Client: The target is the Sulfocyanin (SoxE) domain-containing protein from Sulfobacillus thermosulfidooxidans.
Target sequence: MLTLLSWFLYFMLFFTSHAPRSSSPQWLRVDPTTHTAELMVIAHYNDMNNGYNLNGGYNGNMTINIPERTRVTVTFINNAPHQFHSLALIGPHGLSARRPILTGASISFPLQGIAPHSHAIFTFVTPNRPRHYRLACLRPGHLGYGMYLDLNVMPSND
Starting binder sequence: MSREEALEKIAEKAEELIKAEKSEEDEIIDELQQYAQVLIEYALAKGTSSDIDDRAVDIVEELVDAEEVDKEELEKNYEKFKKML

A model of the two together, with the target as the first chain:
């Protein structure tokens, strides 16, 4: 709780002071001039879906949009009190994915996950064309419980 | 590895996967993903990608995304891909 609050306050202060104006999400900052993005994902952010949620989203009911050719740095925080959770970028249809769909697009051991109250950081680059993906927990069974968001690679204005 | 080598390897390994035993499939898919990554990085460096490269990456991503390998669908997609080579 206190550790998550510290990360949340840091992230909120960082984003509110520097982000270009957008009508959404507090979890994502995109810098199109450097082709970079920062994304925070909190497993078990709240109790929705019995805690099987990412930033409070589940069953793809939250969408993250990131431009093509963008280096994304993901900070993943496991806020669950007792469960290991994971994060990986996966394809849009799999219910039993075992690996990230792009090289580097997961925590180090995505089938194992990370311990309660811990964090991990990873980086990946979005492809040079539009794609539909998911961000999901790959702990056995959790994807099937709906522990995933949608993530779209969007056309660049450049 | 060159872009051309990656395309050739994807064709070779996709054909191998069509014939593979279930126990062999994960290793072949891991190899396919490595080759597809070469094409993705080439496209990022060039700022664009060709239809052939996009088709190859799509085949591999579908295999990575699937619960099980659909051999009929793979063979259909492989035949289309091979014609583009």
């Amino acid at each position: 709780m206190l550790t998550l609050l510290s990360w949340f306050l840091y992230f909120m202060l960082f984003f509110t002071s520097h982000a270009p104006r957008s009508s959404s999400p507090q979890w994502l900052r995109v810098d199109p001039t450097t082709h970079t993005a920062e994304l925070m994902v909190i497993a078990h952010y709240n109790d929705m879906n019995n805690g099987y949620n990412l930033n409070g989203g589940y069953n793809g009911n939250m969408t993250i949009n990131i431009p093509e050719r963008t280096r994304v740095t993901v900070t993943f925080i496991n806020n669950a009190p007792h469960q290991f959770h994971s994060l990986a970028l996966i394809g849009p249809h799999g219910l039993s994915a075992r690996r990230p769909i792009l090289t580097g697009a997961s925590i180090s051991f995505p089938l194992q996950g990370i311990a309660p109250h811990s964090h991990a950081i990873f980086t990946f680059v979005t492809p040079n064309r539009p794609r539909h993906y998911r961000l999901a927990c790959l702990r056995p069974g959790h994807l099937g419980y709906g522990m995933y968001l949608d993530l779209n690679v969007m056309p660049s204005n450049d | 590895m060159s872009r051309e080598e990656a395309l050739e390897k994807i064709a070779e390994k996709a054909e191998e996967l069509i014939k593979a035993e279930k126990s062999e499939e994960d290793e072949i898919i891991d190899e396919l993903q490595q080759y597809a990554q070469v094409l993705i990085e080439y496209a990022l460096a060039k700022g664009t990608s060709s239809d052939i490269d996009d088709r190859a990456v799509d085949i591999v991503e579908e295999l990575v995304d699937a619960e099980e390998v659909d051999k009929e669908e793979l063979e259909k997609n492989y035949e289309k891909f091979k014609k583009m080579l």

Consultant: Every structure and every binding result discussed here comes from computation; none was measured in a laboratory.

Client: The first step is isoleucine 40 to threonine, on the binder's helix 2. What happens?

Consultant: Predicted binding is reduced, so the start remains the running best. Ile40 made only slight contact with target Leu102; Thr40 rests against target Val125. Elsewhere, binder Leu44 loses target Pro127 and Asn128, and binder Asp54 loses its salt bridge with target Arg129. New polar contacts, including binder Glu41 with target Arg71, don't compensate. A likely reason is that threonine is smaller and more polar than this nonpolar spot favors.

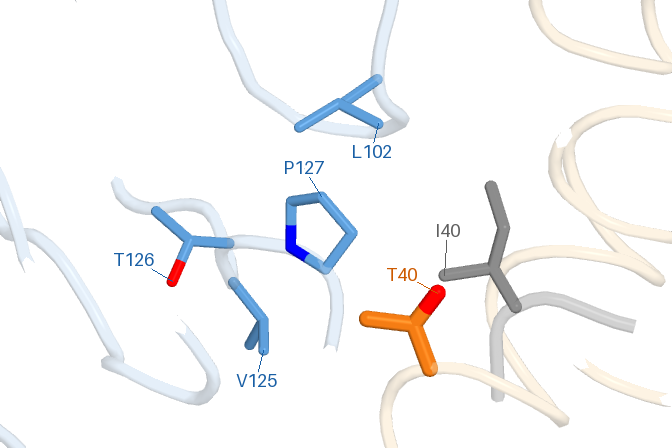
Isoleucine 40 to threonine, with the old side chain gray, the new one orange and target Leu102, Val125, Thr126 and Pro127 blue. Dashes in these pictures mark polar contacts in a single prediction; the text counts only contacts that most of the models share.

Client: Next, two substitutions on helix 2 of the starting design: alanine 43 to threonine and leucine 44 to glycine.

Consultant: Predicted affinity falls sharply, and neither is kept. Thr43 gains a hydrogen bond to target Asn128, where Ala43 had little contact. Leu44 had lain against target Arg69, Val125, Pro127 and Asn128; Gly44 only grazes Arg69 and Asn128. Losing that side chain probably costs nonpolar contact, though the pair was not separated.

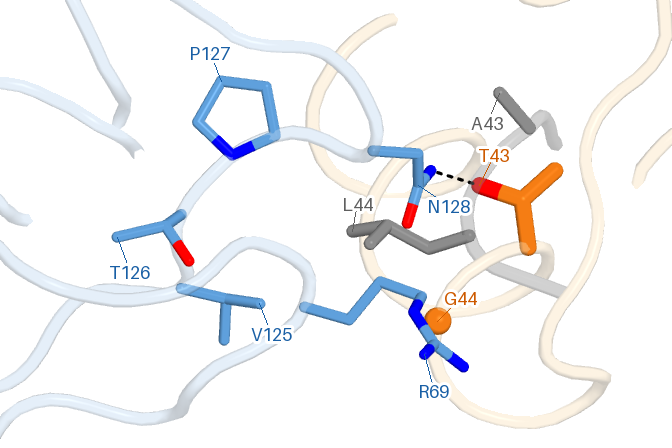
Alanine 43 to threonine and leucine 44 to glycine, near target Arg69, Val125, Thr126, Pro127 and Asn128.

Client: What does valine 60 to isoleucine do, on helix 3?

Consultant: It scores above the start and becomes the running best. Neither side chain steadily touches the target. Changes appear elsewhere: binder Ile40 now meets target Val125 and Pro127, and binder Glu41 pairs with target Arg71, while Leu44 loses Pro127 and Asn128 and Asp54 loses its salt bridge with Arg129. Isoleucine's extra bulk may act indirectly, but the contacts don't show how.

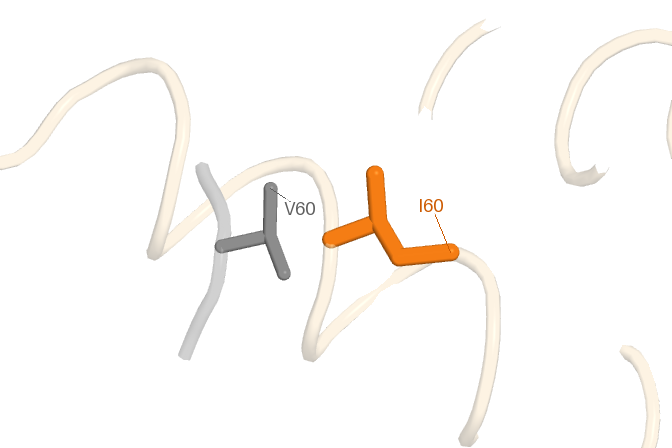
Valine 60 to isoleucine, with no target residue close enough to be drawn.

Client: On that design, serine 49 to isoleucine, in a loop, comes with glutamate 61 to tryptophan, on helix 3.

Consultant: Predicted binding is greatly reduced, and the running best stands. Ser49 had hydrogen-bonded to target Asn128. Glu61 had touched target Ile101 and Tyr133, hydrogen-bonded to Tyr133 and formed a salt bridge with Arg131. The model gives no reliable placement for the variant, so its new contacts can't be read. Both substitutions remove polar partners, a plausible cost, but the blame can't be divided.

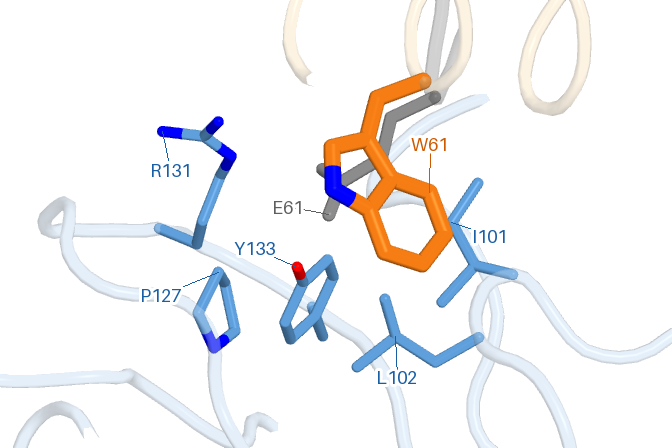
Glutamate 61 to tryptophan, laid onto the earlier design's pose, with target Ile101, Leu102, Pro127, Arg131 and Tyr133.

Client: Then glutamate 41 to glutamine on helix 2, together with valine 64 to threonine on helix 3?

Consultant: This pair scores below the running best and is dropped. Gln41 swaps the salt bridge with target Arg71 for a hydrogen bond. Thr64 still lies against target Arg99 and Ile101, as Val64 did, and binder Ala43 loses contact with target Arg69. Giving up a negative charge beside an arginine may weaken the attraction, but the threonine could also contribute.

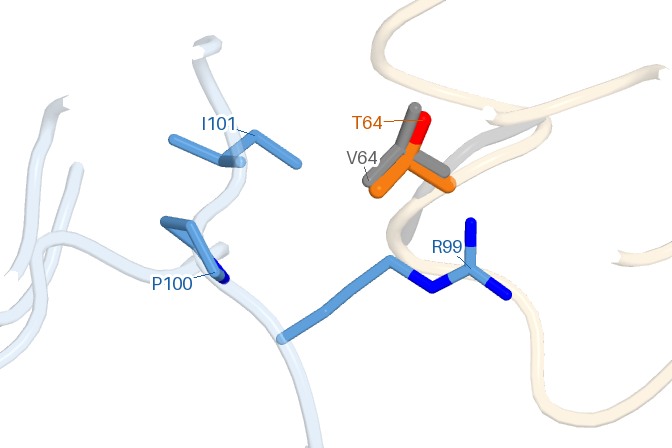
Valine 64 to threonine, beside target Arg99, Pro100 and Ile101.

Client: How about aspartate 54 to asparagine, on helix 3?

Consultant: Predicted affinity falls, and aspartate stays. Both side chains rest against target Arg129. Binder Gln37 and Ala43 gain hydrogen bonds to target Thr103 and Asn128, but Ile40 loses Val125 and Pro127, and Glu41 loses its salt bridge with Arg71. Since this substitution stands alone, the drop belongs to it; a neutral side chain probably suits Arg129 less well than a negative one.

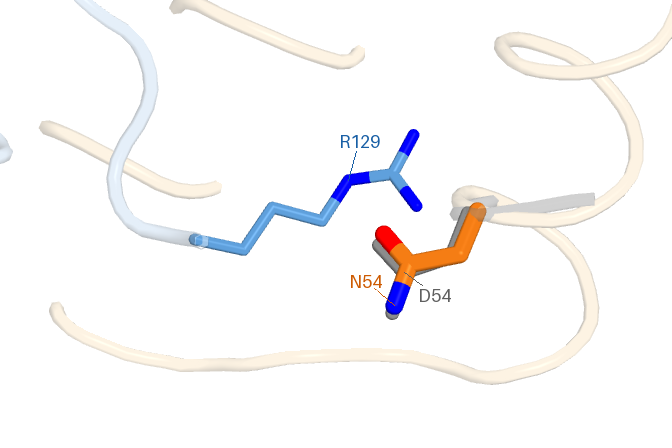
Aspartate 54 to asparagine, with the old binder laid onto the new pose and target Arg129 shown.

Client: Glutamine 37 to glutamate, on helix 2, joins glutamate 67 to serine, in a loop.

Consultant: Predicted binding is unchanged, and neither is carried forward. Glu37 keeps Gln37's contact with target Thr103. Ser67 loses Glu67's hydrogen bond to target Ser96, perhaps because its side chain is shorter. That bond therefore looks dispensable here, unless the other substitution masks its loss.

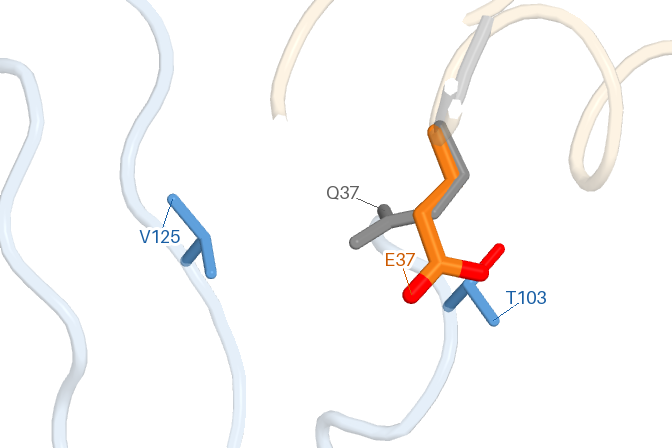
Glutamine 37 to glutamate, near target Thr103 and Val125.

Client: Lysine 83 to glutamate reverses a charge on helix 4. Does that matter?

Consultant: Not noticeably: it scores level with the running best, which is kept. Neither side chain has a steady target contact, so a charge reversal there probably has little to act on.

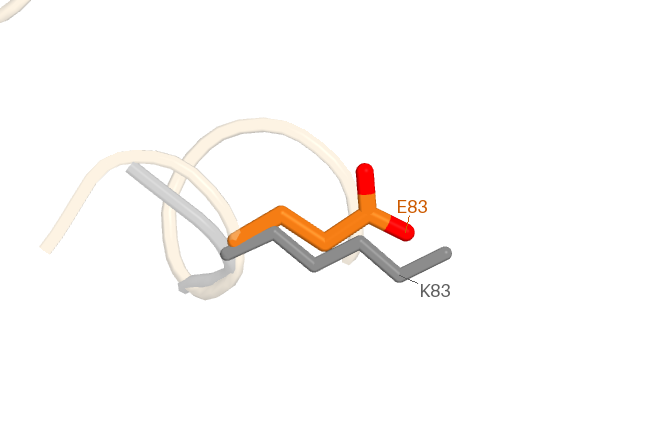
Lysine 83 to glutamate, with no target residue close enough to be drawn.

Client: Back on helix 2, glutamine 33 becomes methionine and alanine 36 becomes glutamine.

Consultant: Predicted binding is improved, and the pair joins isoleucine 60 in the running best. The Gln33 side chain had hydrogen-bonded to the backbone of target Pro100 and Ile101. Met33 instead lies against target Leu102, while its own backbone bonds to Thr103. Gln36 comes only marginally near Ile101 and Leu102, where Ala36 had no steady contact. Methionine's nonpolar side chain plausibly suits Leu102, but the two substitutions were not tested apart.

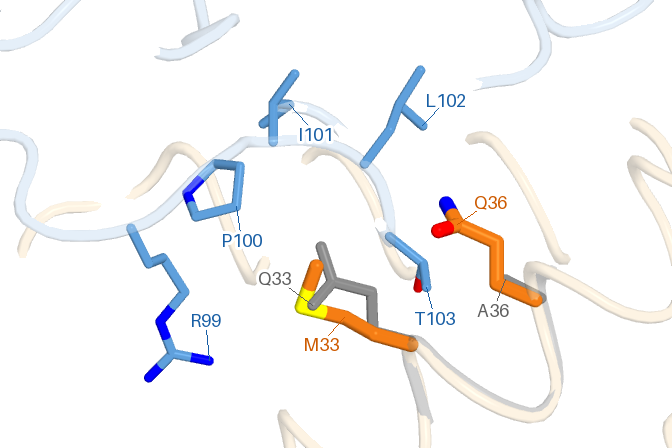
Glutamine 33 to methionine and alanine 36 to glutamine, near target Arg99, Pro100, Ile101, Leu102 and Thr103.

Client: What follows from glutamate 62 to aspartate, on helix 3?

Consultant: No real change in predicted affinity, so it is not adopted. Asp62 gains a salt bridge with target Arg131, where Glu62 had no steady contact, and binder Glu61 reaches target Leu102. Ile40, however, loses Pro127. The gains and the loss may roughly cancel.

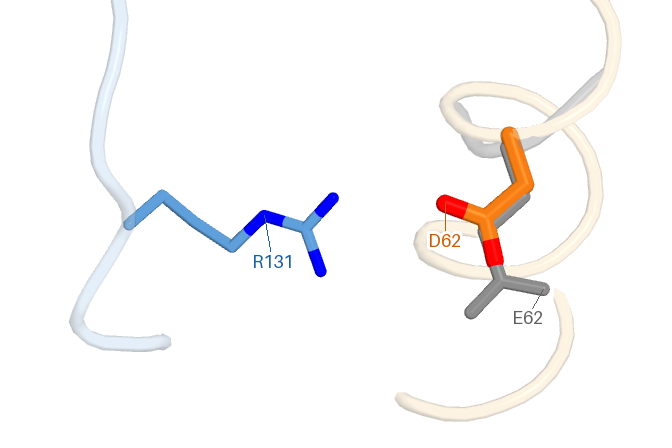
Glutamate 62 to aspartate, near target Arg131.

Client: Now isoleucine 40 to leucine, on helix 2, with glutamate 61 to valine, on helix 3.

Consultant: The score matches the running best, which stays in place. Leu40 keeps Ile40's contacts with target Val125 and Pro127. Val61 still touches Ile101 and Arg131 but gives up the salt bridge and the hydrogen bond to Tyr133. Binder Glu62 now pairs with Arg131, which may offset the lost charge at 61.

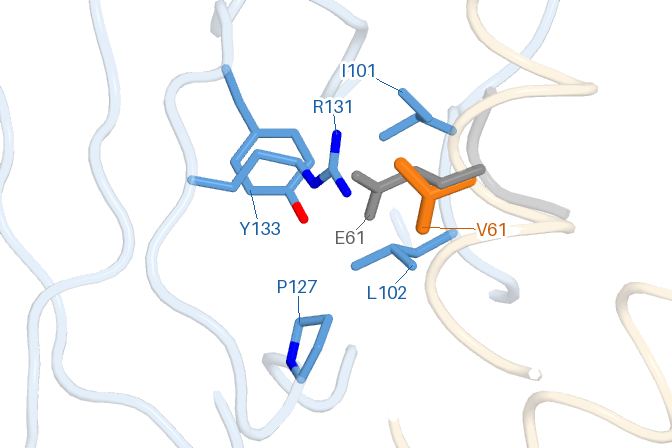
Glutamate 61 to valine, near target Ile101, Leu102, Pro127, Arg131 and Tyr133.

Client: Methionine 33 to isoleucine is next, alongside glutamate 67 to leucine.

Consultant: Predicted binding is reduced, and both are rejected. Ile33 keeps contact with target Leu102, adds Thr103 and retains the backbone hydrogen bond. Leu67 loses the hydrogen bond to Ser96 and hardly meets it. A nonpolar side chain may suit Ser96 poorly, but the contacts don't settle which substitution is responsible.

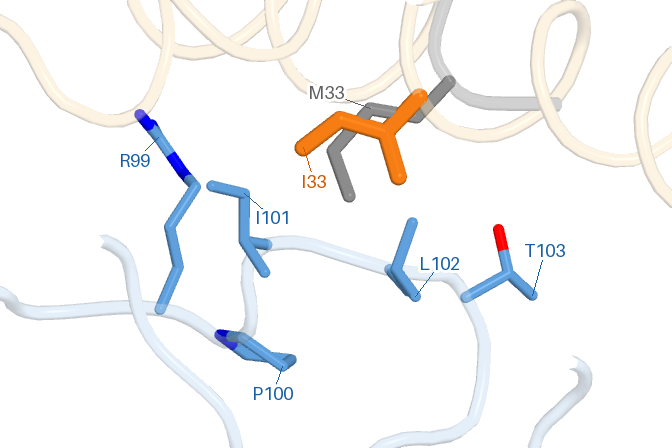
Methionine 33 to isoleucine, near target Arg99, Pro100, Ile101, Leu102 and Thr103.

Client: And methionine 33 to aspartate with isoleucine 40 to valine, both on helix 2?

Consultant: Predicted affinity drops steeply; the running best is untouched. Met33 had met Leu102, and Ile40 had met Val125 and Pro127. No trustworthy pose emerges for the variant, so its replacement contacts are unknown. A charged aspartate facing nonpolar Leu102 is a reasonable suspect, though valine 40 came with it.

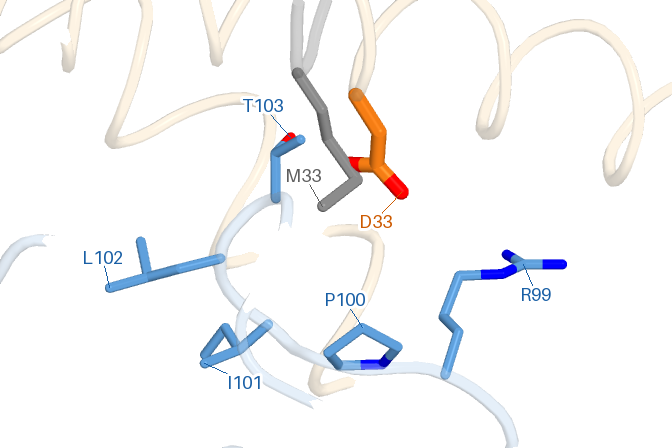
Methionine 33 to aspartate, near target Arg99, Pro100, Ile101, Leu102 and Thr103.

Client: Does threonine 48 to aspartate, in a loop, help?

Consultant: It leaves predicted binding essentially where it was, and threonine is retained. Thr48 only brushed target Arg69 and Asn128; Asp48 hydrogen-bonds to Asn128. One added polar contact here apparently brings little.

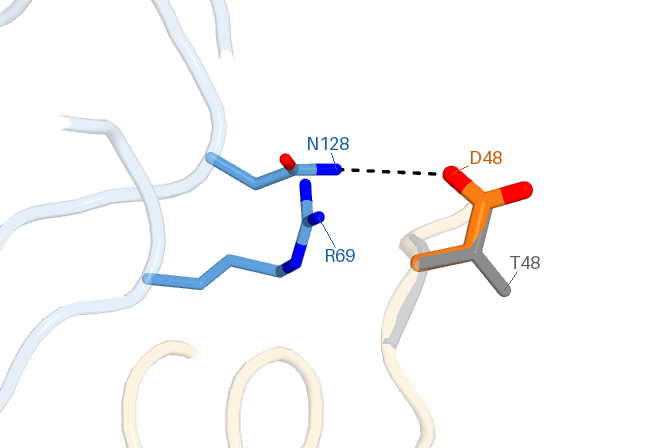
Threonine 48 to aspartate, near target Arg69 and Asn128.

Client: Consider isoleucine 29 to valine, on helix 2, with serine 49 to aspartate, in a loop.

Consultant: This scores below the running best, so both are left out. Val29 touches target Arg99 as slightly as Ile29 did. Asp49 keeps Ser49's hydrogen bond to Asn128 and lies closer against it, yet Ile40 loses Pro127. That loss may contribute, but the contacts don't assign the drop to either substitution.

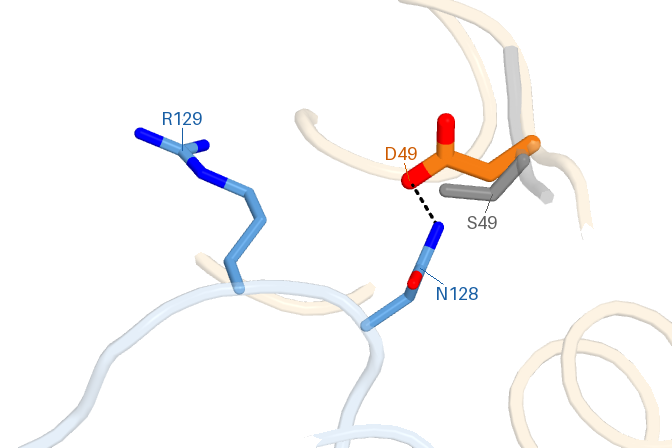
Serine 49 to aspartate, near target Asn128 and Arg129.

Client: Which design comes out on top?

Consultant: The one carrying glutamine 33 to methionine, alanine 36 to glutamine and valine 60 to isoleucine. Its predicted binding is far better than the start's.
Final binder sequence: MSREEALEKIAEKAEELIKAEKSEEDEIIDELMQYQQVLIEYALAKGTSSDIDDRAVDIIEELVDAEEVDKEELEKNYEKFKKML

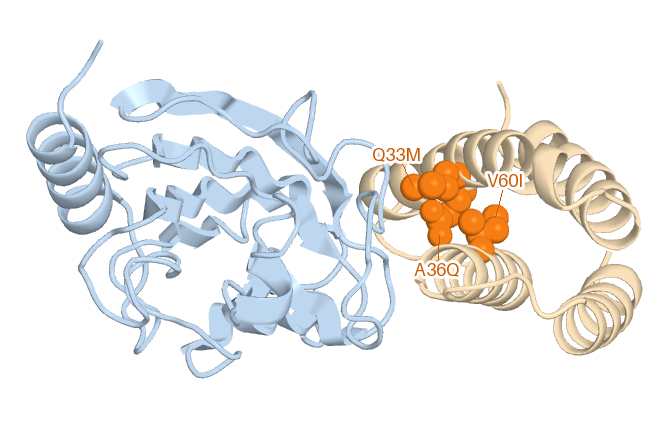
The whole final complex, target pale blue and binder pale orange, with side chains that differ from the start as orange spheres.

Client: So what does this target want from a binder?

Consultant: The predictions favor a nonpolar strip on helix 2 flanked by negative charges. Position 33 meets Leu102, and methionine is the best choice seen; aspartate appeared only in a steeply worse pair. Position 40 wants a nonpolar side chain against Val125 and Pro127: isoleucine or leucine serves, while threonine alone scored lower. Leucine 44 covers His35, Arg69, Arg71 and Val125, and shrinking it to glycine is best avoided, though that result came from a pair.

The target's arginines call for acids. Aspartate 54 beside Arg129 has the clearest support, since asparagine alone lowered the score. Glutamate 41 pairs with Arg71, and its neutral replacement fell short only in company. Aspartates 26 and 30 pair with Arg99, and aspartate 58 with Arg129 and Arg131, but none of these three was varied. Glutamate 61 bonds to Arg131 and Tyr133, yet valine was tolerated alongside leucine 40, so acid there looks useful rather than essential; tryptophan is a risk.

At the edges, extra polar contacts brought no predicted gain. Position 60 is a reminder that a residue without target contact can still matter: isoleucine there helped on its own, for reasons the contacts leave open.